Side-chain swaps in an antibody Fv against SpoIIID

The target is SpoIIID, a small DNA-binding protein that regulates transcription during sporulation in Bacillota. The binder is an antibody Fv, made of a heavy variable domain (VH) and a light variable domain (VL). All structures and outcomes described here come from computational prediction, and none has been measured in an experiment.

Target sequence: MRDYIEERAVEIADYIIENSATVRQTAKQFRISKSTVHKDVTERLLQINPSLAQEARKVLDMNKSERHIRGGMATREKYLHQHLRQM

Starting design: VH: QVQLQQSAAELARPGASVKMSCKASGYVSRSLSIHWVKQRPGQGLEWIGYIRPYYGNTEYNQNFKDKTTLTADKSSSTAYMQLNSLTSEDSAVYYCARGDFERDAYYWGQGTLVTVSA VL: DIVLTQSPASLAVSLGQRATISCRASESLSVDGLELLNWFQQTPGQPPKLLIYGASNLASGVPARFSGSGSGTDFSLNIHPMEEDDTAMYFCQQNLRYPKTFGGGTKLEIK

The predicted pose of the binder on its target:
């Protein structure tokens, strides 16, 4: 049980960090609920890799604080996301 | 897409060691895990263990913990498996593989044949 | 360790007919609403190829004639209609806990 959950939590966190992804985007990508994404990154990952959990949390906090400036910032976020995916 | 390239076949004597490689190319995230699987000729599959090259953490099947050593070079996204104290029981094809929770694919390398003969 | 028992060990099926392979786990493979059972196909001299993940999800590029079903401890792979290219070994694999384990395999061939 824990082995699968631990592996998923790490993958979810790395996806969030690498793509500046929201909880909704991540839930869609991994085909799981938003509450599962949140639980994986906050509760489960903290017990596995606290440093990674903190890093992912910073991204999620940035996305949340930017929600209030949606208009033009939504367009900017889209461009940043596209550029971060290009390697 | 992601490709896994394994090192060439090995011919070894009993008691020796061999070290093989599995290099991931294409898009590679920090969460990349490389799993190792043994298959004797005409037989089933045995999971050996895994390593995450970026983080360096490992898991071993108990049956292989004294036979194998998993290492990695995170800068090149390459995993290595060393087989120690070789016997004829170690003659097999060794696959590396990557699983992906967010995708509907598991990528396998082409396999590395190890032949142990006197 | 979670033991996976496949049946039958060998199966011959006429072209166009249905092939059914079963996999039974020694304990439930269910977690978070997921069934952690995969199916792989292996032709001689090739690495295994993923067919089905999560018991019933068709992997990318796999023909719709392949399907998976089951939950808990009992799972099935179905191939309908059977085609010549489907002659191969088939393995189930559990992804719930370490060590990850495989079924013993089923050899499928044209009758």
């Amino acid at each position: 049980m824990r082995d699968y959950i631990e592996e998923r939590a790490v993958e979810i966190a790395d996806y969030i960090i690498e793509n500046s992804a929201t909880v909704r985007q991540t839930a869609k990508q991994f085909r799981i609920s938003k509450s599962t994404v949140h639980k994986d990154v906050t509760e489960r990952l903290l017990q596995i890799n606290p440093s990674l959990a903190q890093e992912a949390r910073k991204v999620l906090d940035m996305n949340k604080s930017e929600r209030h400036i949606r208009g033009g910032m939504a367009t900017r976020e889209k461009y940043l996301h596209q550029h971060l995916r290009q390697m | 897409q992601v490709q896994l390239q394994q090192s060439a076949a090995e011919l070894a004597r009993p008691g020796a060691s061999v070290k093989m490689s599995c290099k991931a190319s294409g898009y590679v995230s920090r969460s990349l895990s490389i799993h190792w699987v043994k298959q004797r000729p005409g037989q089933g599959l045995e999971w050996i263990g895994y390593i995450r090259p970026y983080y360096g953490n490992t898991e071993y099947n108990q049956n292989f913990k004294d036979k194998t050593t998993l290492t990695a070079d995170k800068s090149s996204s390459t995993a290595y498996m060393q087989l120690n104290s070789l016997t004829s029981e170690d003659s097999a094809v060794y696959y590396c593989a990557r699983g992906d929770f967010e995708r509907d694919a598991y990528y396998w390398g082409q396999g590395t044949l190890v032949t142990v003969s006197a | 360790d979670i033991v996976l028992t496949q049946s039958p060990a060998s199966l011959a099926v006429s072209l166009g007919q249905r092939a059914t392979i079963s996999c039974r786990a020694s304990e439930s493979l269910s977690v978070d609403g997921l069934e952690l059972l995969n199916w792989f196909q292996q032709t001689p001299g090739q690495p295994p190829k993923l067919l089905i993940y999560g018991a019933s999800n068709l992997a990318s590029g796999v023909p719709a004639r392949f399907s998976g079903s089951g939950s808990g401890t009992d799972f099935s792979l179905n191939i309908h209609p059977m085609e010549e290219d489907d002659t191969a070994m088939y393995f189930c694999q559990q992804n719930l806990r370490y060590p990850k384990t495989f079924g013993g395999g089923t050899k499928l061939e044209i009758k």

Numbering runs sequentially along each chain shown, with no antibody numbering scheme. Binder residues carry the prefix VH or VL, and residues without a prefix belong to the target.

The site centres on the target's N-terminal helical stretch, which presents the acidic side chains of D3, E7, E11, D14 and E18 alongside Y4, R8, V10 and Y15. Nearby lie Q29 and F30, the loop residue R31, and R44, L52 and E55 from later helices. In the starting design, CDR-H1 meets the end around D14 and E18, CDR-H3 lies over the middle near E11 and F30, and the VL loops cover the end around Y4. Each trial is compared with the baseline, the best design up to that point, which is initially the starting design.

Trial 1. VL Y53E leaves predicted affinity about the same. This framework position has no lasting contact with the target as either tyrosine or glutamate, so the new charge finds no partner. Small adjustments appear elsewhere: VH Y55 settles against D14, while VH E102 eases away from Q29 and F30. They add up to no clear difference, and the baseline is unchanged.

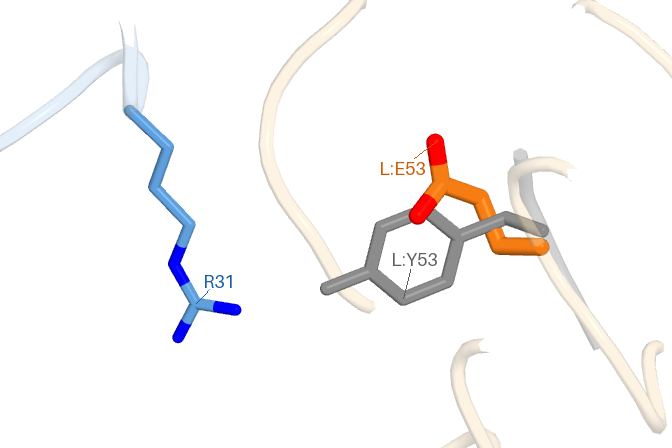
VL Y53E is shown near R31, with the old side chain in gray, the new one in orange and the target's residues in blue. The close-ups each come from a single predicted structure, whose polar contacts are dashed; only those that persist from model to model count as bonds in the text.

Trial 2. With VL L36D, predicted affinity decreases sharply. The leucine, in CDR-L1, rests against the aromatic ring of Y4. The aspartate variant yields no reliable pose, so its contacts cannot be read. A reasonable inference is that this spot depends on the fit of a moderately sized nonpolar side chain, which a short, charged one that is costly to bury cannot supply. The leucine stays.

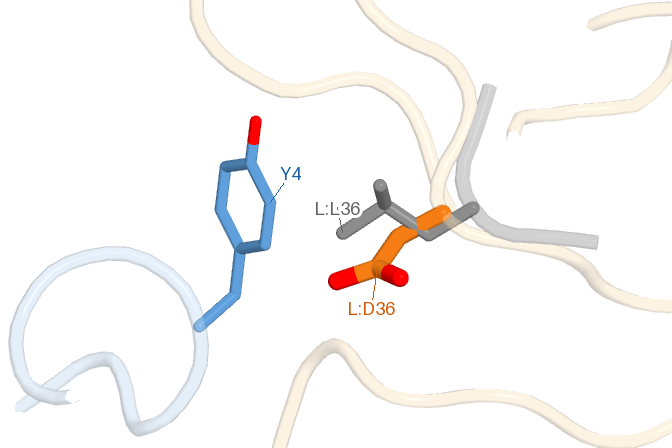
A close-up shows VL L36D with Y4 of the target.

Trial 3. VH R30T has a strongly negative predicted effect. The arginine, in CDR-H1, forms salt bridges with D14 and E55, as well as a backbone hydrogen bond to E18. With threonine, the complex cannot be placed with confidence. Threonine has neither the length nor the charge to span those carboxylates, which probably accounts for the loss. The swap is dropped.

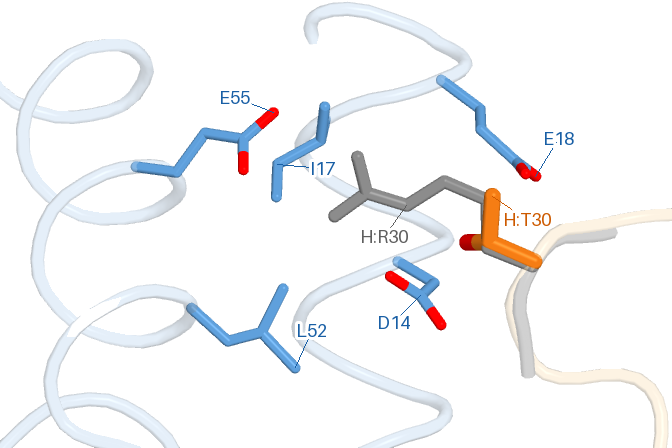
VH R30T is laid onto the earlier design's pose, with D14, I17, E18, L52 and E55 drawn.

Trial 4. VH F101L increases predicted affinity. The phenylalanine, in CDR-H3, sits among Y4, E7, R8, E11 and F30 and makes a backbone hydrogen bond to E11. Leucine keeps all of this and adds a backbone hydrogen bond to R31, although VL D32 also comes close to the like-charged D40. The pocket evidently does not need an aromatic ring, and a smaller, flexible hydrophobe may let the loop seat more comfortably. This design becomes the baseline.

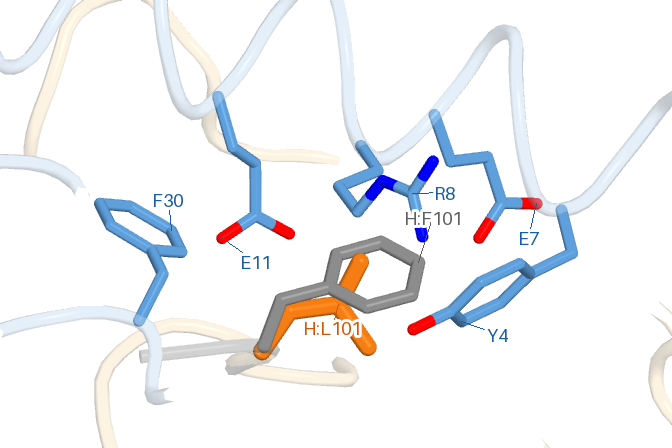
VH F101L is shown among Y4, E7, R8, E11 and F30.

Trial 5. After VH R103D, predicted affinity decreases steeply. The arginine only grazes R31, and the aspartate variant has no trustworthy pose, so the contacts do not explain the result. One possibility is that the arginine balances its acidic neighbours in CDR-H3, namely VH D100, VH E102 and VH D104, and that another acid upsets the loop. The baseline keeps its arginine.

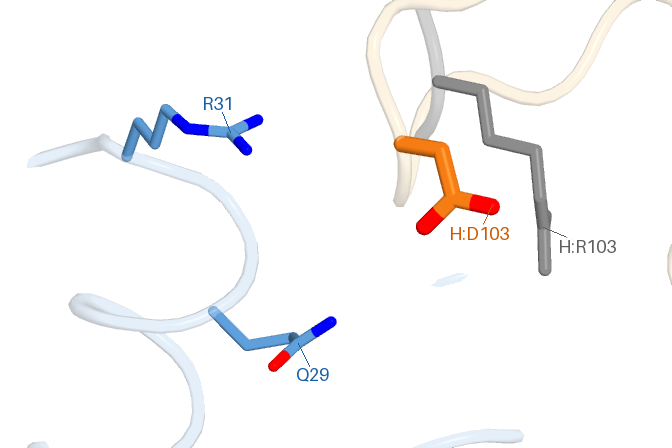
The view covers VH R103D and the target's Q29 and R31.

Trial 6. VL R97W makes no appreciable difference to predicted affinity. The arginine, in CDR-L3, lies against M1, and tryptophan retains that contact while also reaching R2. Chain ends are often mobile, which may be why covering more of this one earns nothing. The swap is not carried forward.

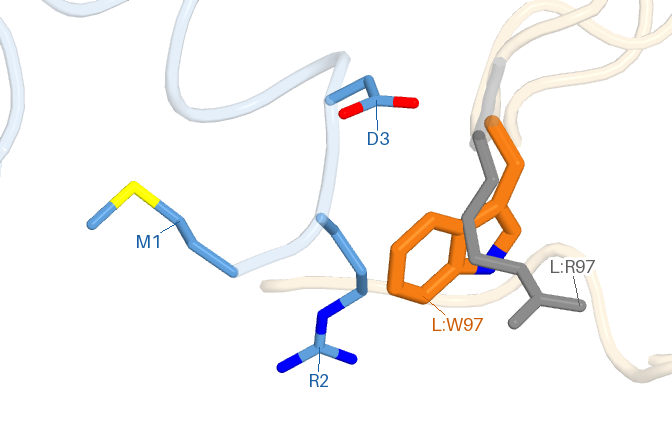
VL R97W appears beside M1, R2 and D3.

Trial 7. For VH R30I, the predicted effect is negative. Isoleucine preserves the backbone hydrogen bond to E18 but replaces the salt bridges to D14 and E55 with simple contact against D14 and against Y79, H83 and R85 near the target's C-terminus. The pose shifts: VH S29 gains a hydrogen bond to E18, VH S31 and VH R52 leave V10, and VH E102 loses its hydrogen bond to Q29. The new packing seems a poor substitute for charge pairing, and the baseline stands.

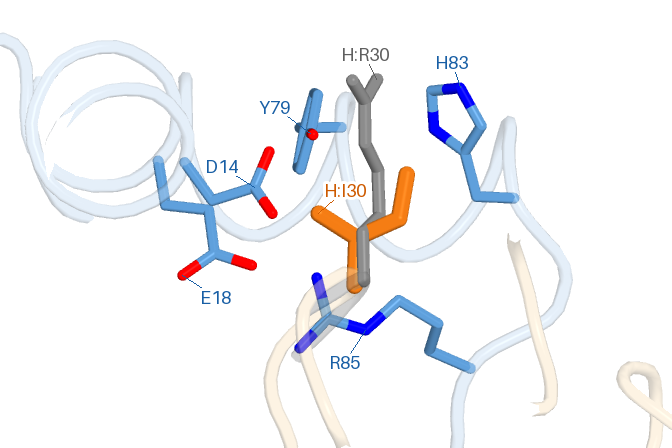
VH R30I is shown with the old binder laid onto the new pose, alongside D14, E18, Y79, H83 and R85.

Trial 8. VH S29Y + VL Y98K brings a large decrease in predicted affinity. VH position 29 only brushes E18, before and after. In CDR-L3, VL Y98 touches D3 and E7 and hydrogen bonds to both; lysine stays with D3, adding a salt bridge there, but lets go of E7. VL Y53 gains a hydrogen bond to R31, while CDR-H3 loses its hydrogen bonds to Q29 and R31. That loosening may contribute, but the blame cannot be assigned to either swap alone. Neither is kept.

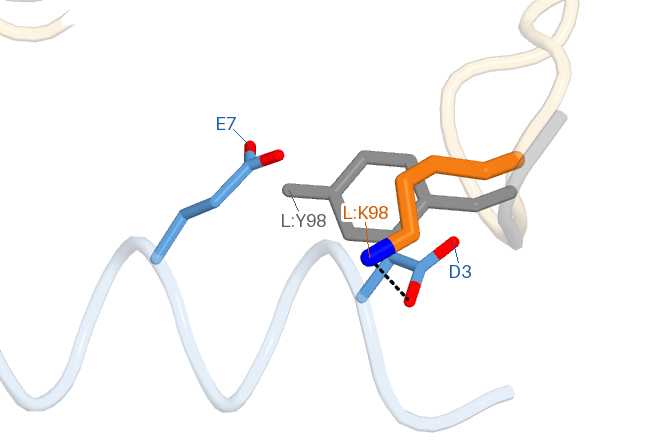
The VL Y98K swap is shown with D3 and E7.

Trial 9. With VH E102A + VL N95S, predicted affinity increases. The glutamate lies against Y15, Q29 and F30, with a hydrogen bond to Q29 and a backbone one to R31. Alanine makes do with contact to F30 and a backbone hydrogen bond to Q29. VL position 95 only skims Y4 as either residue. Elsewhere, VH S29 gains a hydrogen bond to E18 and VL D32 moves away from D40, while VH S31 leaves V10 and VH L101 loses its backbone bond to R31. Removing a charge from beside aromatic rings could help, but the swaps are not tested separately, so the credit belongs to the pair. Both enter the baseline.

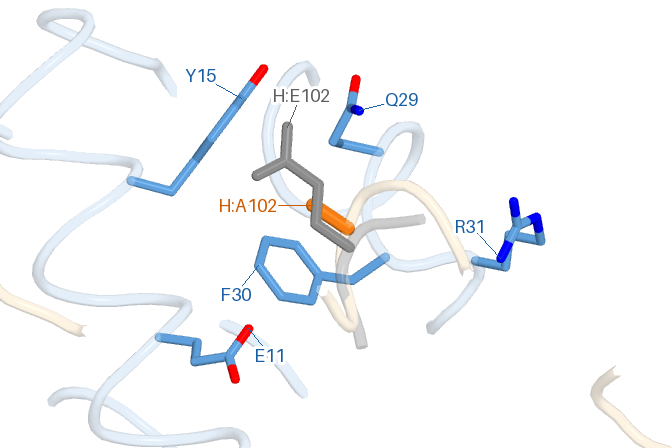
VH E102A is shown with E11, Y15, Q29, F30 and R31.

Trial 10. The predicted effect of VH R52I is strongly negative. In the baseline this CDR-H2 arginine makes only light contact with E7, V10 and E11, and isoleucine makes no stable contact at all. New interactions elsewhere, including a salt bridge from VH E59 to R2, do not make up the difference. Such light contacts understate the loss, but charge acts over a distance, and a positive side chain facing E7 and E11 may matter even without close packing. The arginine is retained.

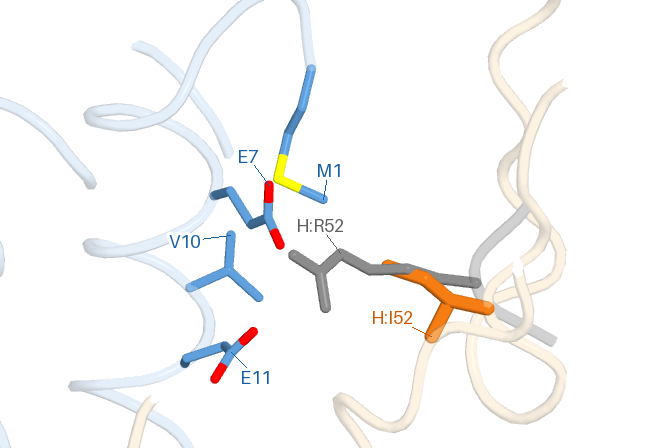
A close-up shows VH R52I with M1, E7, V10 and E11.

Trial 11. VH R30T, now made on the updated baseline, decreases predicted affinity. This time there is a pose to inspect. Threonine hydrogen bonds to D14, but the salt bridges to D14 and E55 are gone, as are the bonds to E18 from this residue's backbone and from VH S29. A neutral hydroxyl apparently cannot stand in for the arginine's charge and reach. The baseline is unchanged.

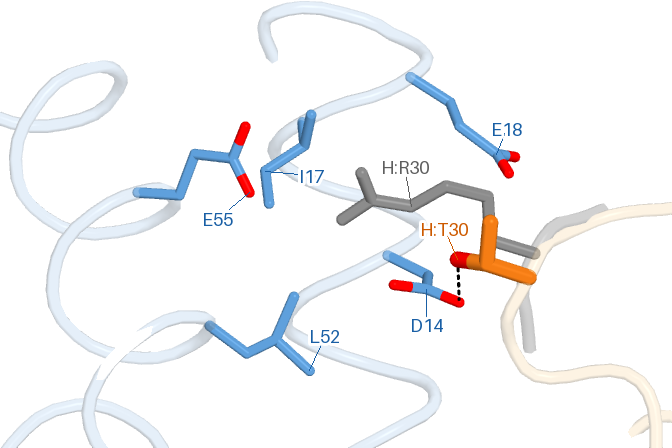
VH R30T is drawn with D14, I17, E18, L52 and E55.

Trial 12. Predicted affinity decreases greatly with VL L36W. Tryptophan still touches Y4, as leucine does, but the neighbourhood changes: VH L101 loses Y4, VL V31 loses I5, and VL D32 picks up a hydrogen bond to Y4. Further off, VH E59 approaches the like-charged E6. The bulky ring probably crowds the shared packing around Y4. Taken with trial 2, this suggests that size matters here as well as hydrophobicity, and the swap is discarded.

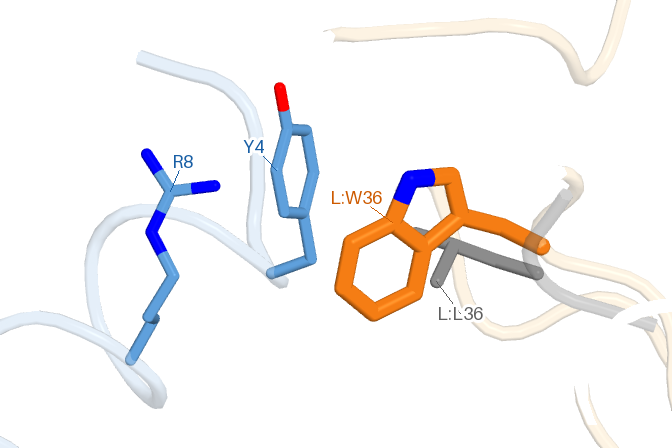
VL L36W is shown next to Y4 and R8.

Trial 13. VH R30V has a negative predicted effect. Valine lies against D14 and E18 and keeps the backbone hydrogen bond to E18, but it cannot form the arginine's salt bridges. VH S31 also loses its backbone hydrogen bond to D14. Threonine, isoleucine and valine all point to a need for a long cationic side chain, though all are branched at the beta carbon, so their shape could also play a part. The arginine remains.

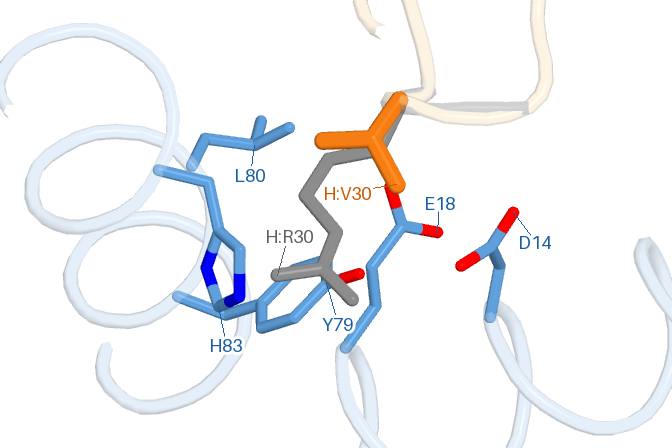
VH R30V is shown with the old binder laid onto the new pose, together with D14, E18, Y79, L80 and H83.

Trial 14. For VL Y98V, the predicted effect is positive. Valine keeps the tyrosine's contact and backbone hydrogen bond with D3 and gives up its interactions with E7. Meanwhile VH Y50 comes against E7, VH Y55 against V10, and VL L34 against R31. A compact side chain may allow these neighbours to close in. Since valine and lysine both release E7, that loss alone is unlikely to explain trial 8. The valine joins the baseline.

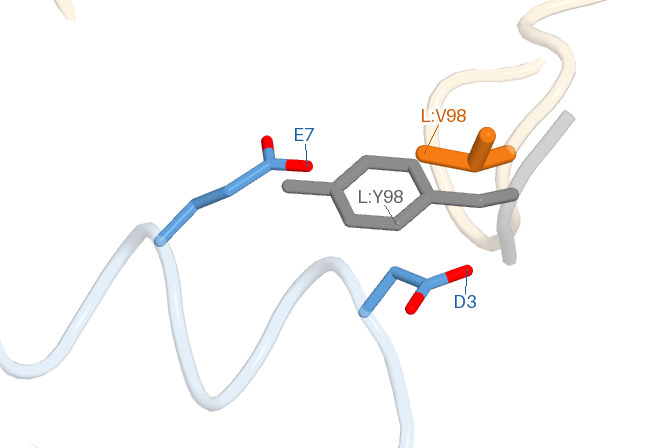
The view shows VL Y98V with D3 and E7.

Trial 15. VH D100G leaves predicted affinity essentially level. The aspartate sits close to the like-charged E11, and glycine removes that pairing, leaving only a glancing contact. However, VH L101 next door loses its contact with F30. Relief of repulsion may be offset by a looser loop, or the repulsion may be small to begin with. The swap is not adopted.

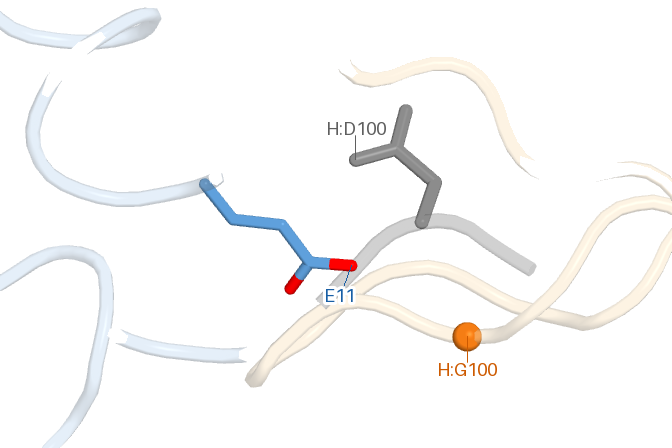
VH D100G is shown near E11.

Trial 16. With VH D104T, the predicted effect is neutral. The aspartate forms a salt bridge with R31, whereas threonine has no persistent contact with the target. This bridge seems to be worth little, perhaps because water competes effectively for both partners. The baseline stays as it is.

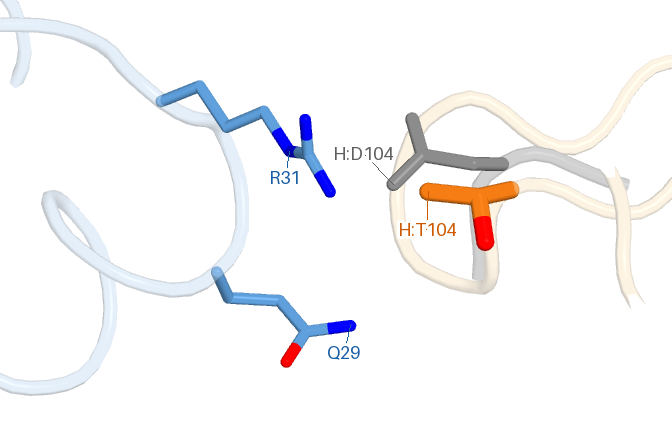
VH D104T appears with Q29 and R31.

Trial 17. Predicted affinity holds steady with VH A102S. Serine keeps the alanine's backbone hydrogen bond to Q29 and its contact with F30, and lies a little more against Q29. VL Y53 also gains a hydrogen bond to R31. Either small side chain appears to suit the space, and alanine is kept.

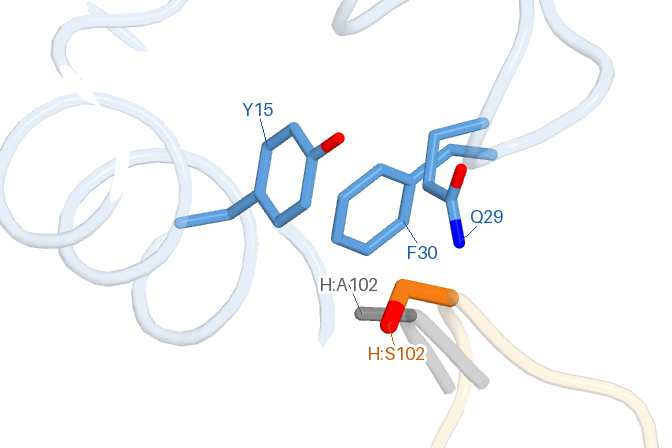
VH A102S is drawn with Y15, Q29 and F30.

The best design overall is the baseline set in trial 14, which carries VH F101L + VH E102A + VL N95S + VL Y98V. Its predicted affinity is much higher than that of the starting design, and its interface is modelled with moderate confidence.

Final design: VH: QVQLQQSAAELARPGASVKMSCKASGYVSRSLSIHWVKQRPGQGLEWIGYIRPYYGNTEYNQNFKDKTTLTADKSSSTAYMQLNSLTSEDSAVYYCARGDLARDAYYWGQGTLVTVSA VL: DIVLTQSPASLAVSLGQRATISCRASESLSVDGLELLNWFQQTPGQPPKLLIYGASNLASGVPARFSGSGSGTDFSLNIHPMEEDDTAMYFCQQSLRVPKTFGGGTKLEIK

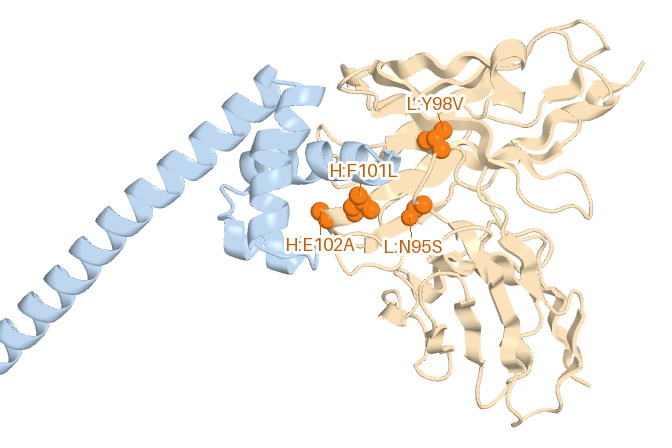
The whole final complex is shown with the target in pale blue, the binder in pale orange and the side chains that differ from the start as orange spheres.

For this target, the predictions favor positive charge facing the acidic helix. VH R30 bridges D14 and E55, and VH R52 forms a salt bridge with E11 in the final model. Around Y4 and F30, they favor medium-sized aliphatic side chains, with leucine at both VL 36 and VH 101. Compact residues suit the spots beside them: valine at VL 98 against D3, and alanine or serine at VH 102 against Q29 and F30, although the modelled gain from alanine is seen only together with VL N95S.

The predictions argue against short, uncharged replacements for VH R30 or VH R52, an acid or a bulky ring at VL 36, an acid at VH 103, and the combination VH S29Y + VL Y98K. The swaps tried at VL 53, VL 97, VH 100 and VH 104 change little, so extra contact with the target's N-terminal tip and a salt bridge to R31 appear to matter much less than charge pairing along the helix and a close fit around Y4.